The target was the DUF3077 domain-containing protein from Pseudomonas.

Target sequence: MNNHDKAVHMIETEIATIPTTQFPVMAGSVCRMAVFLAHRLDAIVSTERDEYLKRIRALEMTRYVELLKGEAA

Starting antibody Fv, with VH and VL each numbered sequentially: VH: EVQLVQSGAEVKKPGESLKISCKGSGYSSITDWMGWVRQMPGKGLEWMGDILLYDSYAYYSEKFKVQVTISADKSISTAYLQWSSLKASDTAMYYCARRPRSRPGVLLYWGQGTLVTVSS VL: DIVMTQTPLSLSVTPGQPASISCRSSQSILYSDGTTVLHWYLQKPGQSPQLLIYEVSNRYEGVPDRFSGSGSGTDFTLKISRVEAEDVGVYYCMQLFEGDITFGQGTKVEIK

Here is the predicted structure of the unmutated complex.
Amino acid sequence: MNNHDKAVHMIETEIATIPTTQFPVMAGSVCRMAVFLAHRLDAIVSTERDEYLKRIRALEMTRYVELLKGEAA
Amino acid sequence: EVQLVQSGAEVKKPGESLKISCKGSGYSSITDWMGWVRQMPGKGLEWMGDILLYDSYAYYSEKFKVQVTISADKSISTAYLQWSSLKASDTAMYYCARRPRSRPGVLLYWGQGTLVTVSS
Amino acid sequence: DIVMTQTPLSLSVTPGQPASISCRSSQSILYSDGTTVLHWYLQKPGQSPQLLIYEVSNRYEGVPDRFSGSGSGTDFTLKISRVEAEDVGVYYCMQLFEGDITFGQGTKVEIK
Repeated sequence: MNNHDKAVHMIETEIATIPTTQFPVMAGSVCRMAVFLAHRLDAIVSTERDEYLKRIRALEMTRYVELLKGEAA
Repeated sequence: EVQLVQSGAEVKKPGESLKISCKGSGYSSITDWMGWVRQMPGKGLEWMGDILLYDSYAYYSEKFKVQVTISADKSISTAYLQWSSLKASDTAMYYCARRPRSRPGVLLYWGQGTLVTVSS
Repeated sequence: DIVMTQTPLSLSVTPGQPASISCRSSQSILYSDGTTVLHWYLQKPGQSPQLLIYEVSNRYEGVPDRFSGSGSGTDFTLKISRVEAEDVGVYYCMQLFEGDITFGQGTKVEIK
């Protein structure tokens, strides 16, 4: 498995934790670190990095809103 | 109670750099997002982007992504908005805004605004 | 980006009369759990914006009960049952959906 495939696998594995985490801010930060590291090591390109970051934000904020709704009840 | 205090008004010339600040006080959380909102003279509110103090990650609206830099210093609960080269069109009121610790997920706390005037 | 469109952009109201402001999103902003993060703000002359209504219909503490919000999906409404002089300013809707944050254009409310 080349470095690109390894990076994508790790990033996707971390992203998959966001929808069910009790700690979306921390989960989002872990995902962002993986993406930035993969890009710094040239394992993913800038367009992939930017798409991952956009996707992570959408998932993190969605989960955050879900948890606030549950607490407000 | 969270209070947001912004740096003072600025009068600048085109091409100059500028960094304005927004300091949170009270029981501020580094796991909350702090946002920046632009209001051009006589115009409405525009969300520019926000920053998570926890990891210093700034997220920008597409309109502002290459125009400004959002940064933070979590040790003093402060967010910054920065231009490398101001334009006359950057003349506006700039607000910082933050959601409360309360559970409704609303943007409740607003700074007093920083008026930036850029004149040729 | 999700576009929020307010109508009318300007409203001149006789004191004591009702006012109604519409806000429409370019796409649904409904979360799967039924939550809609759609807020209403008032910016009085010379002041920072202040929260009136959060999550469509919830009045923030201290907001008079003459203010009410309603709507779902893409269409949302702020109503003022009896406009008072202190209600003058610009009203904005704001949405948050999947990390996207946008304001409506604003509705200026004046007393005539």

All structures and binding effects were predicted from computer models, not measured.

The first design combined VH Y59G and VL E98R, and was predicted to diminish binding. VH Y59 had rested against target R57, and VL E98 against target A58. The variant could not be placed reliably, but losing the ring and adding positive charge near a target arginine were both plausible costs.

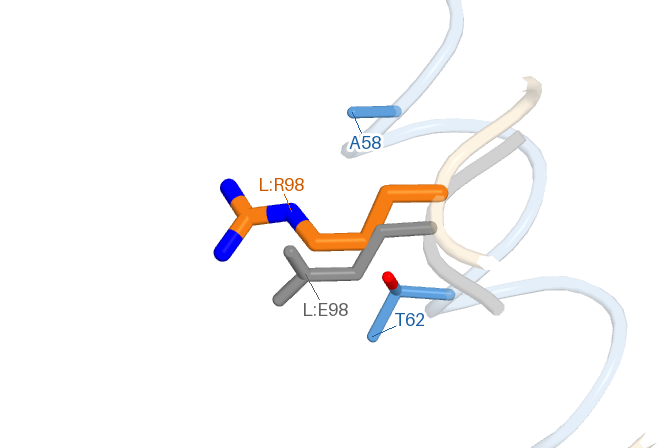
VL E98R is shown near target A58 and T62, with the old side chain gray, the new one orange and target residues blue. Throughout, dashed lines are the polar contacts of just the one model drawn; the description keeps to bonds found in a majority of the models.

VH Y59F, VH R99T and VL E98Q together left computed binding about the same. Phenylalanine still met target R57 and glutamine still met target A58, suggesting that neither the hydroxyl nor the acidic charge was essential. VH T99 lost a marginal contact with target Y64, while VH P104 reached target V65. The starting design was retained.

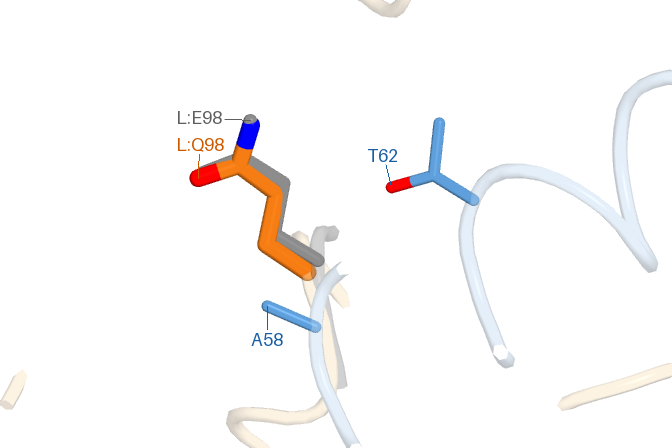
VL E98Q is shown near target A58 and T62.

The combination of VH T31S, W33D and Y54G was expected to hurt greatly. The original residues had covered target V25, M26, S29 and M61, a mostly nonpolar surface. No dependable complex emerged, perhaps because aspartate and glycine could not cover it as the aromatic rings had.

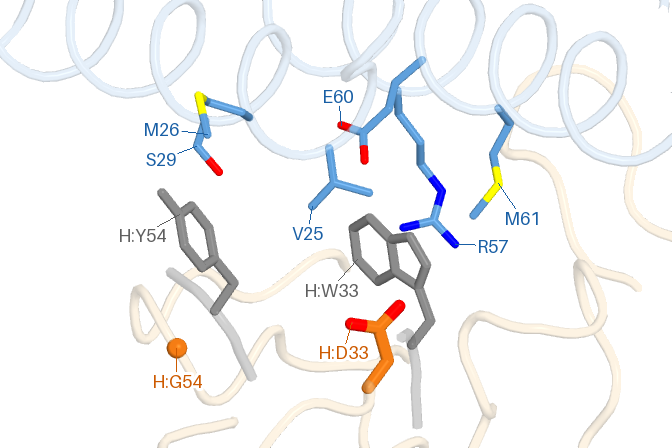
VH W33D and Y54G are shown with target V25, M26, S29 and M61.

With VH D50G, Y59F and R99H, computed binding went down sharply. The binding position became uncertain. Since VH Y59F had been tolerated earlier, the lost salt bridge from VH D50 to target R57 was a likelier cause, although the histidine could have contributed.

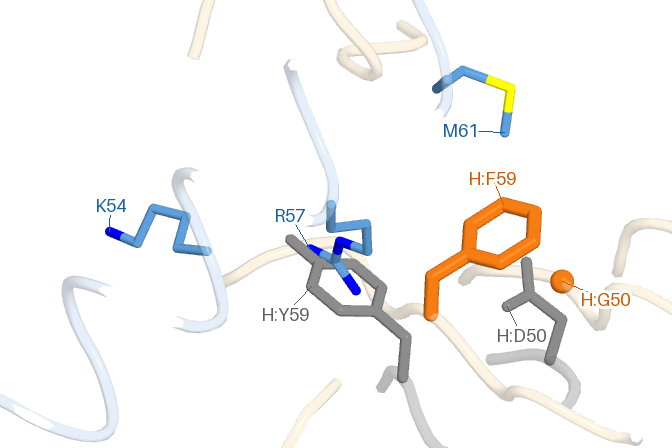
VH Y59F and D50G are shown with target K54, R57 and M61.

A design carrying VH Y59D, VL Y31I and VL L96Y was predicted to impair binding severely. It removed the rings lying against target R57, T62 and V65, and put a bulkier side chain where VL L96 had grazed target M61 and V65. Without a trustworthy structure, lost packing could not be distinguished from crowding.

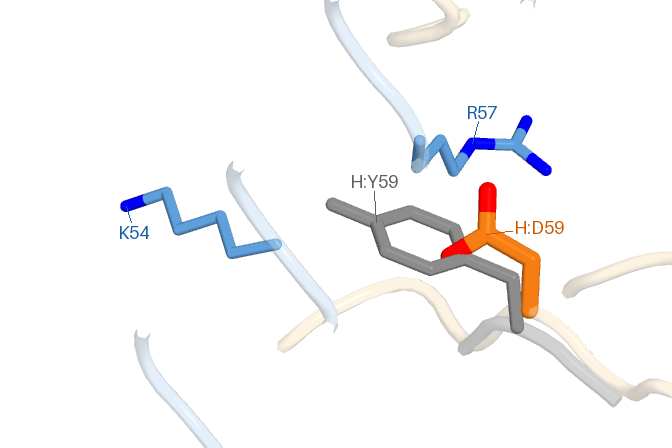
VH Y59D, overlaid on the earlier design's pose, is shown near target K54 and R57.

VH D55T with VL L96V and E98M was predicted to be very harmful. VH D55 had formed a hydrogen bond to target S29 and a salt bridge to target R32. Neutral threonine could not supply that charge pairing, a possible reason why the model found no convincing fit.

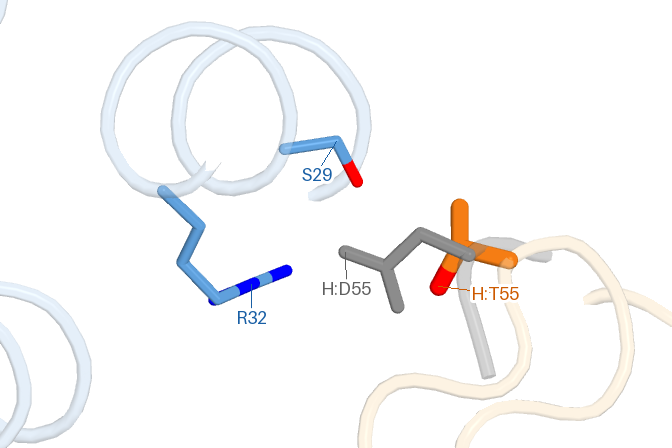
VH D55T, overlaid on the earlier design's pose, is shown near target S29 and R32.

Next came VH Y57Q, VH R103A and VL L96V, which were expected to hurt substantially. VH Y57 had lain across target R32, F36 and L53, whereas the other replaced residues had only brushed the target. Loss of that broad aromatic face seemed the likeliest explanation, though the new interface was too uncertain to read.

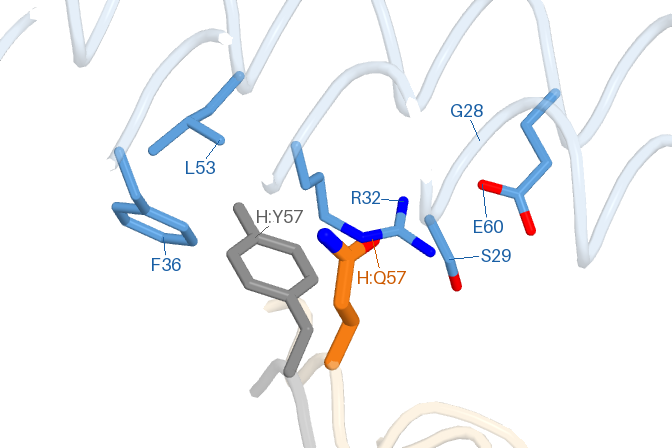
VH Y57Q, overlaid on the earlier design's pose, is shown with target R32, F36 and L53.

VH S102T, VH L107I and VL T35S were jointly predicted to improve binding. VL S35 met target K69 instead of V65, VH T102 grazed target L68, and VH I107 made no lasting contact. Elsewhere, VH T31 reached target M26, and VH W33 exchanged target M61 for packing on R32 and a hydrogen bond to E60. These conservative substitutions may have worked by resettling nearby loops. All were carried forward in the best design so far.

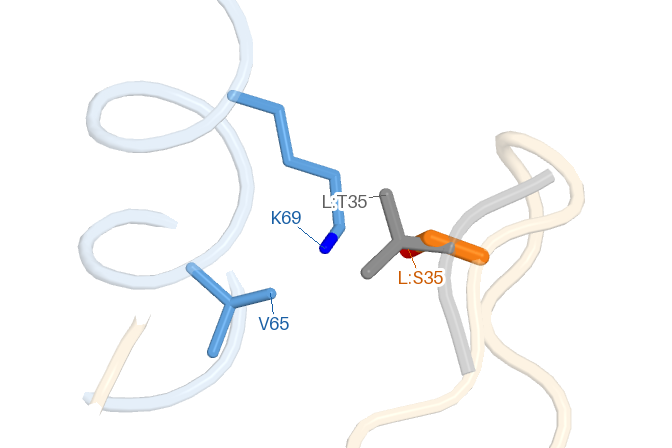
VL T35S is shown near target V65 and K69.

Adding VH Y54V and VL E98D was predicted to diminish binding greatly. VH Y54 had covered target M26 and S29, and VL E98 had touched target A58. The shorter replacements may have fallen short of those partners, but no reliable structure was available to check.

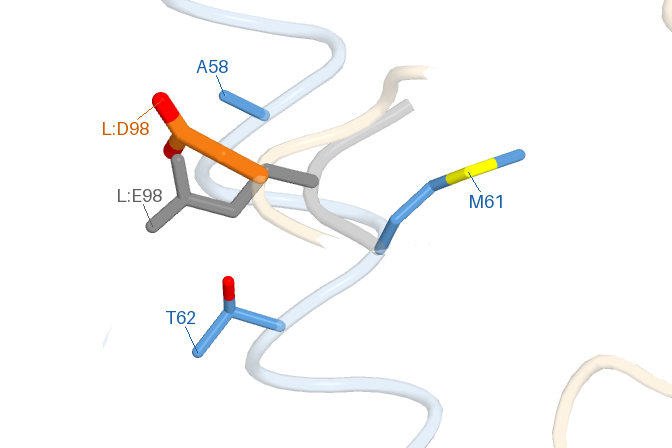
VL E98D is shown with target A58, M61 and T62.

With VL D33N alone, computed binding went up. The aspartate had only skimmed target E66 and K69, whereas asparagine settled against K69. Removing a negative charge near target E66 plausibly eased the approach. VH K65 also gained a salt bridge to target D50, and the VH R101 backbone a hydrogen bond to target Y64, although VH R103 let go of target L68 and VH W33 lost packing on target E60. This became the best design so far.

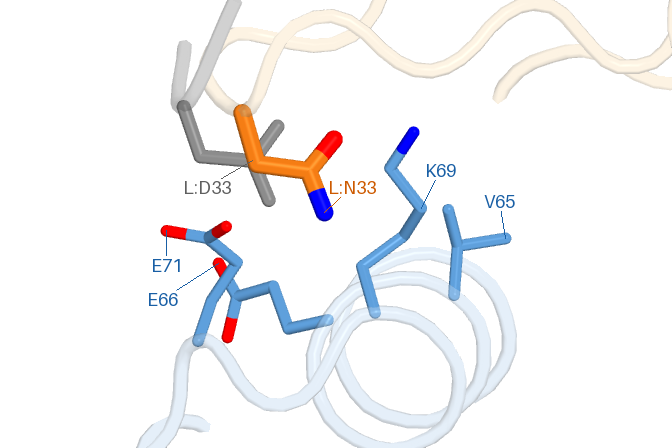
VL D33N is shown with target V65, E66, K69 and E71.

VH D55H was predicted to impair binding strongly. Histidine kept the hydrogen bond to target S29 but lost the packing there and the salt bridge to target R32. Nearby, VH L52 and Y54 lost contact with target V25 and M26, respectively. This isolated substitution suggested that hydrogen bonding alone could not replace the small acidic side chain.

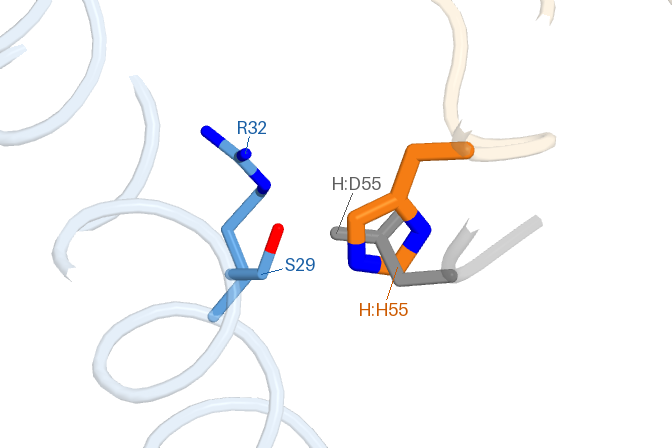
VH D55H is shown near target S29 and R32.

The pair VH P100V and P104R was predicted to boost binding. Valine only grazed target Y64, and arginine gave up the proline's contacts with target M61, Y64 and L68, so their own contacts did not explain the result. Removing the rigid prolines may have let the loop rearrange: VH V106 now met target V65. VH W33 also regained packing on target E60, and VL S32 hydrogen-bonded to target E66. Both substitutions were kept.

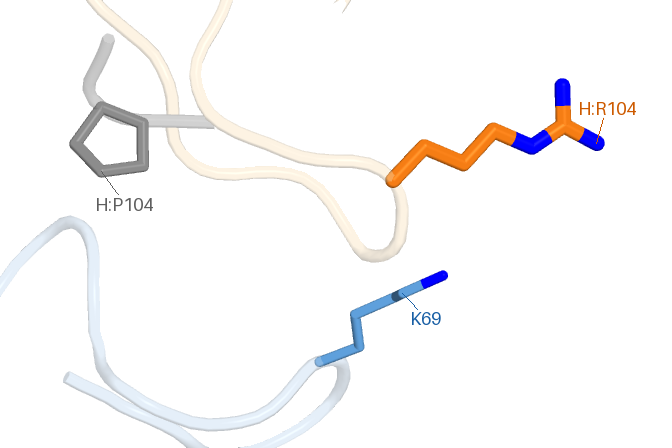
VH P104R is shown near target K69, with the old binder overlaid on the new pose.

VL Y60F was predicted to be harmless but brought no gain. Neither ring made steady contact with the target, and the substitution was not adopted.

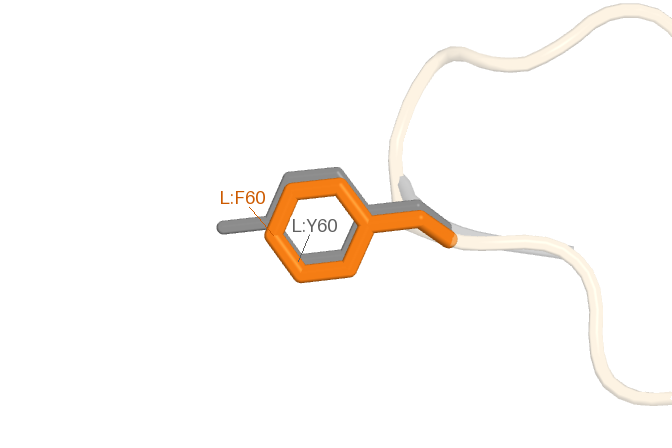
VL Y60F is shown with no target residue close enough to draw.

VH Y59D, R99L and R103T together were expected to help. VH D59 kept the packing on target R57 and added a salt bridge, while VH R99L removed a positive charge close to that same arginine. Both plausibly made the surroundings of target R57 more favorable, though neither was tested alone. VH T103 stayed off the target, VH D32 gained a hydrogen bond to target Y64, and VH W33 gained target V25 while losing its R32 contact and E60 hydrogen bond. VH Y59D had earlier appeared in a poorly rated combination, showing why a group's outcome cannot be assigned to each member. This was now the best design so far.

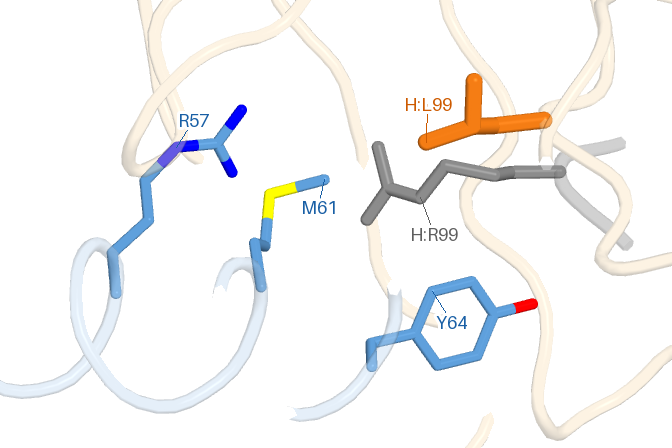
VH R99L is shown with target R57, M61 and Y64.

Computed binding went down with VH W33I and V106I. Tryptophan had spanned target V25, E60, M61 and Y64, but the smaller isoleucine reached only M61. Hydrogen bonds from VH D32 and R101 to target Y64 also disappeared, and a new contact between VH I106 and target L68 apparently could not compensate.

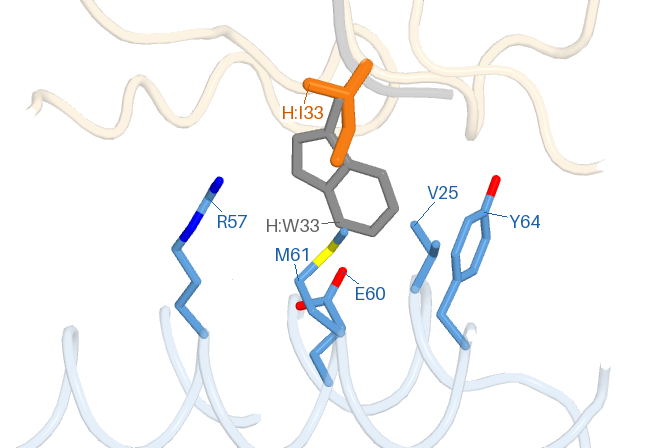
VH W33I is shown with target V25, E60, M61 and Y64.

VH W33Y with VL V37W and G99E was predicted to be very harmful. Tyrosine hydrogen-bonded to target E60 and touched M61, but lost V25 and Y64. VL W37 and E99 reached additional target residues, yet the backbone hydrogen bond from VL G99 to target R57 vanished, as did hydrogen bonds to target Y64 and E66. The extra bulk may have displaced these polar partners.

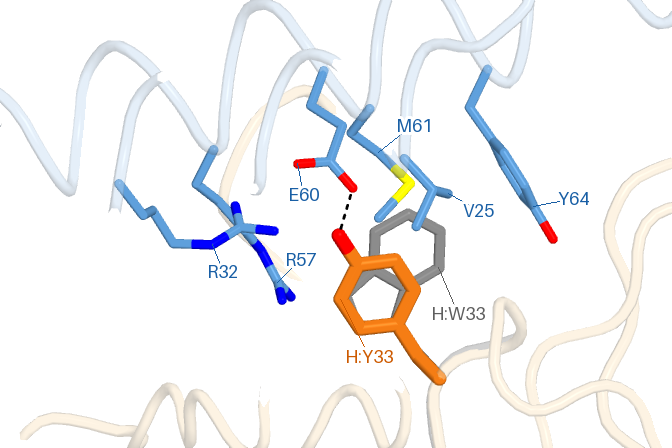
VH W33Y is shown with target V25, E60, M61 and Y64.

VH R101F left computed binding essentially unchanged. Arginine had hydrogen-bonded with target Y64 and lain against Y64 and L68, whereas phenylalanine rested on Y64 and V65. This nonpolar packing, with a new contact from VL E55 to target K69, may have offset the lost hydrogen bonds and VH V106 contacts. The substitution was not kept.

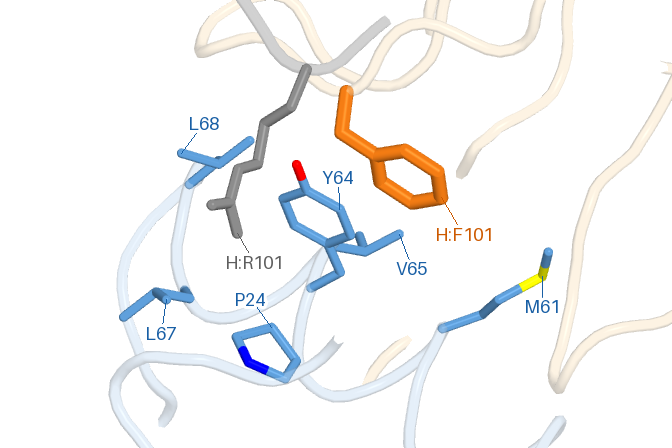
VH R101F is shown with target Y64, V65 and L68.

The best design overall carried VH Y59D, R99L, P100V, S102T, R103T, P104R and L107I, with VL D33N and T35S. It was predicted to bind far better than the starting design, and its interface was modelled with confidence.

Final sequence: VH: EVQLVQSGAEVKKPGESLKISCKGSGYSSITDWMGWVRQMPGKGLEWMGDILLYDSYADYSEKFKVQVTISADKSISTAYLQWSSLKASDTAMYYCARLVRTTRGVILYWGQGTLVTVSS VL: DIVMTQTPLSLSVTPGQPASISCRSSQSILYSNGSTVLHWYLQKPGQSPQLLIYEVSNRYEGVPDRFSGSGSGTDFTLKISRVEAEDVGVYYCMQLFEGDITFGQGTKVEIK

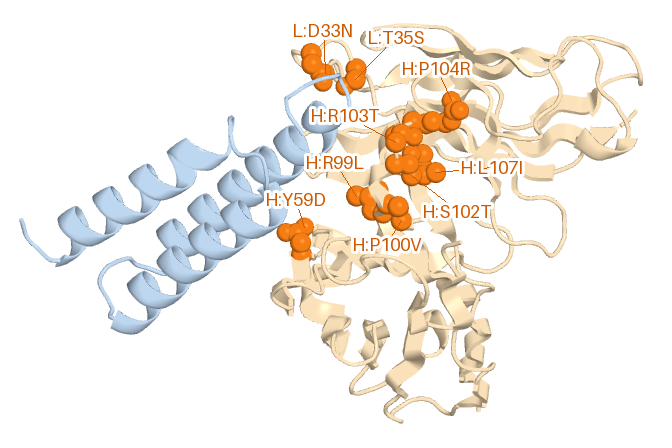
The whole final complex is shown with the target pale blue, the binder pale orange and side chains that differ from the start as orange spheres.

Overall, the predictions favored acidic side chains facing the target's arginines: VH D50 and D59 at target R57, with a neutral residue at nearby VH 99, and VH D55 at target R32. They also favored broad aromatic coverage, with VH W33 over target V25, E60, M61 and Y64, VH Y54 over target V25, M26 and S29, and VH Y57 over target R32, F36 and L53. Around target V65, the preferred design used VL Y31, VL V37 and VH V106 for packing, while small, neutral polar residues at VL 32, 33 and 35 faced target E66 and K69.

The clearest substitution to avoid was VH D55H, with its lost salt bridge. On the less direct evidence of combined substitutions, the predictions also disfavored removing the acid at VH 50, shrinking the aromatics at VH 33, 54 and 57, and adding bulk at VL 37 and 99.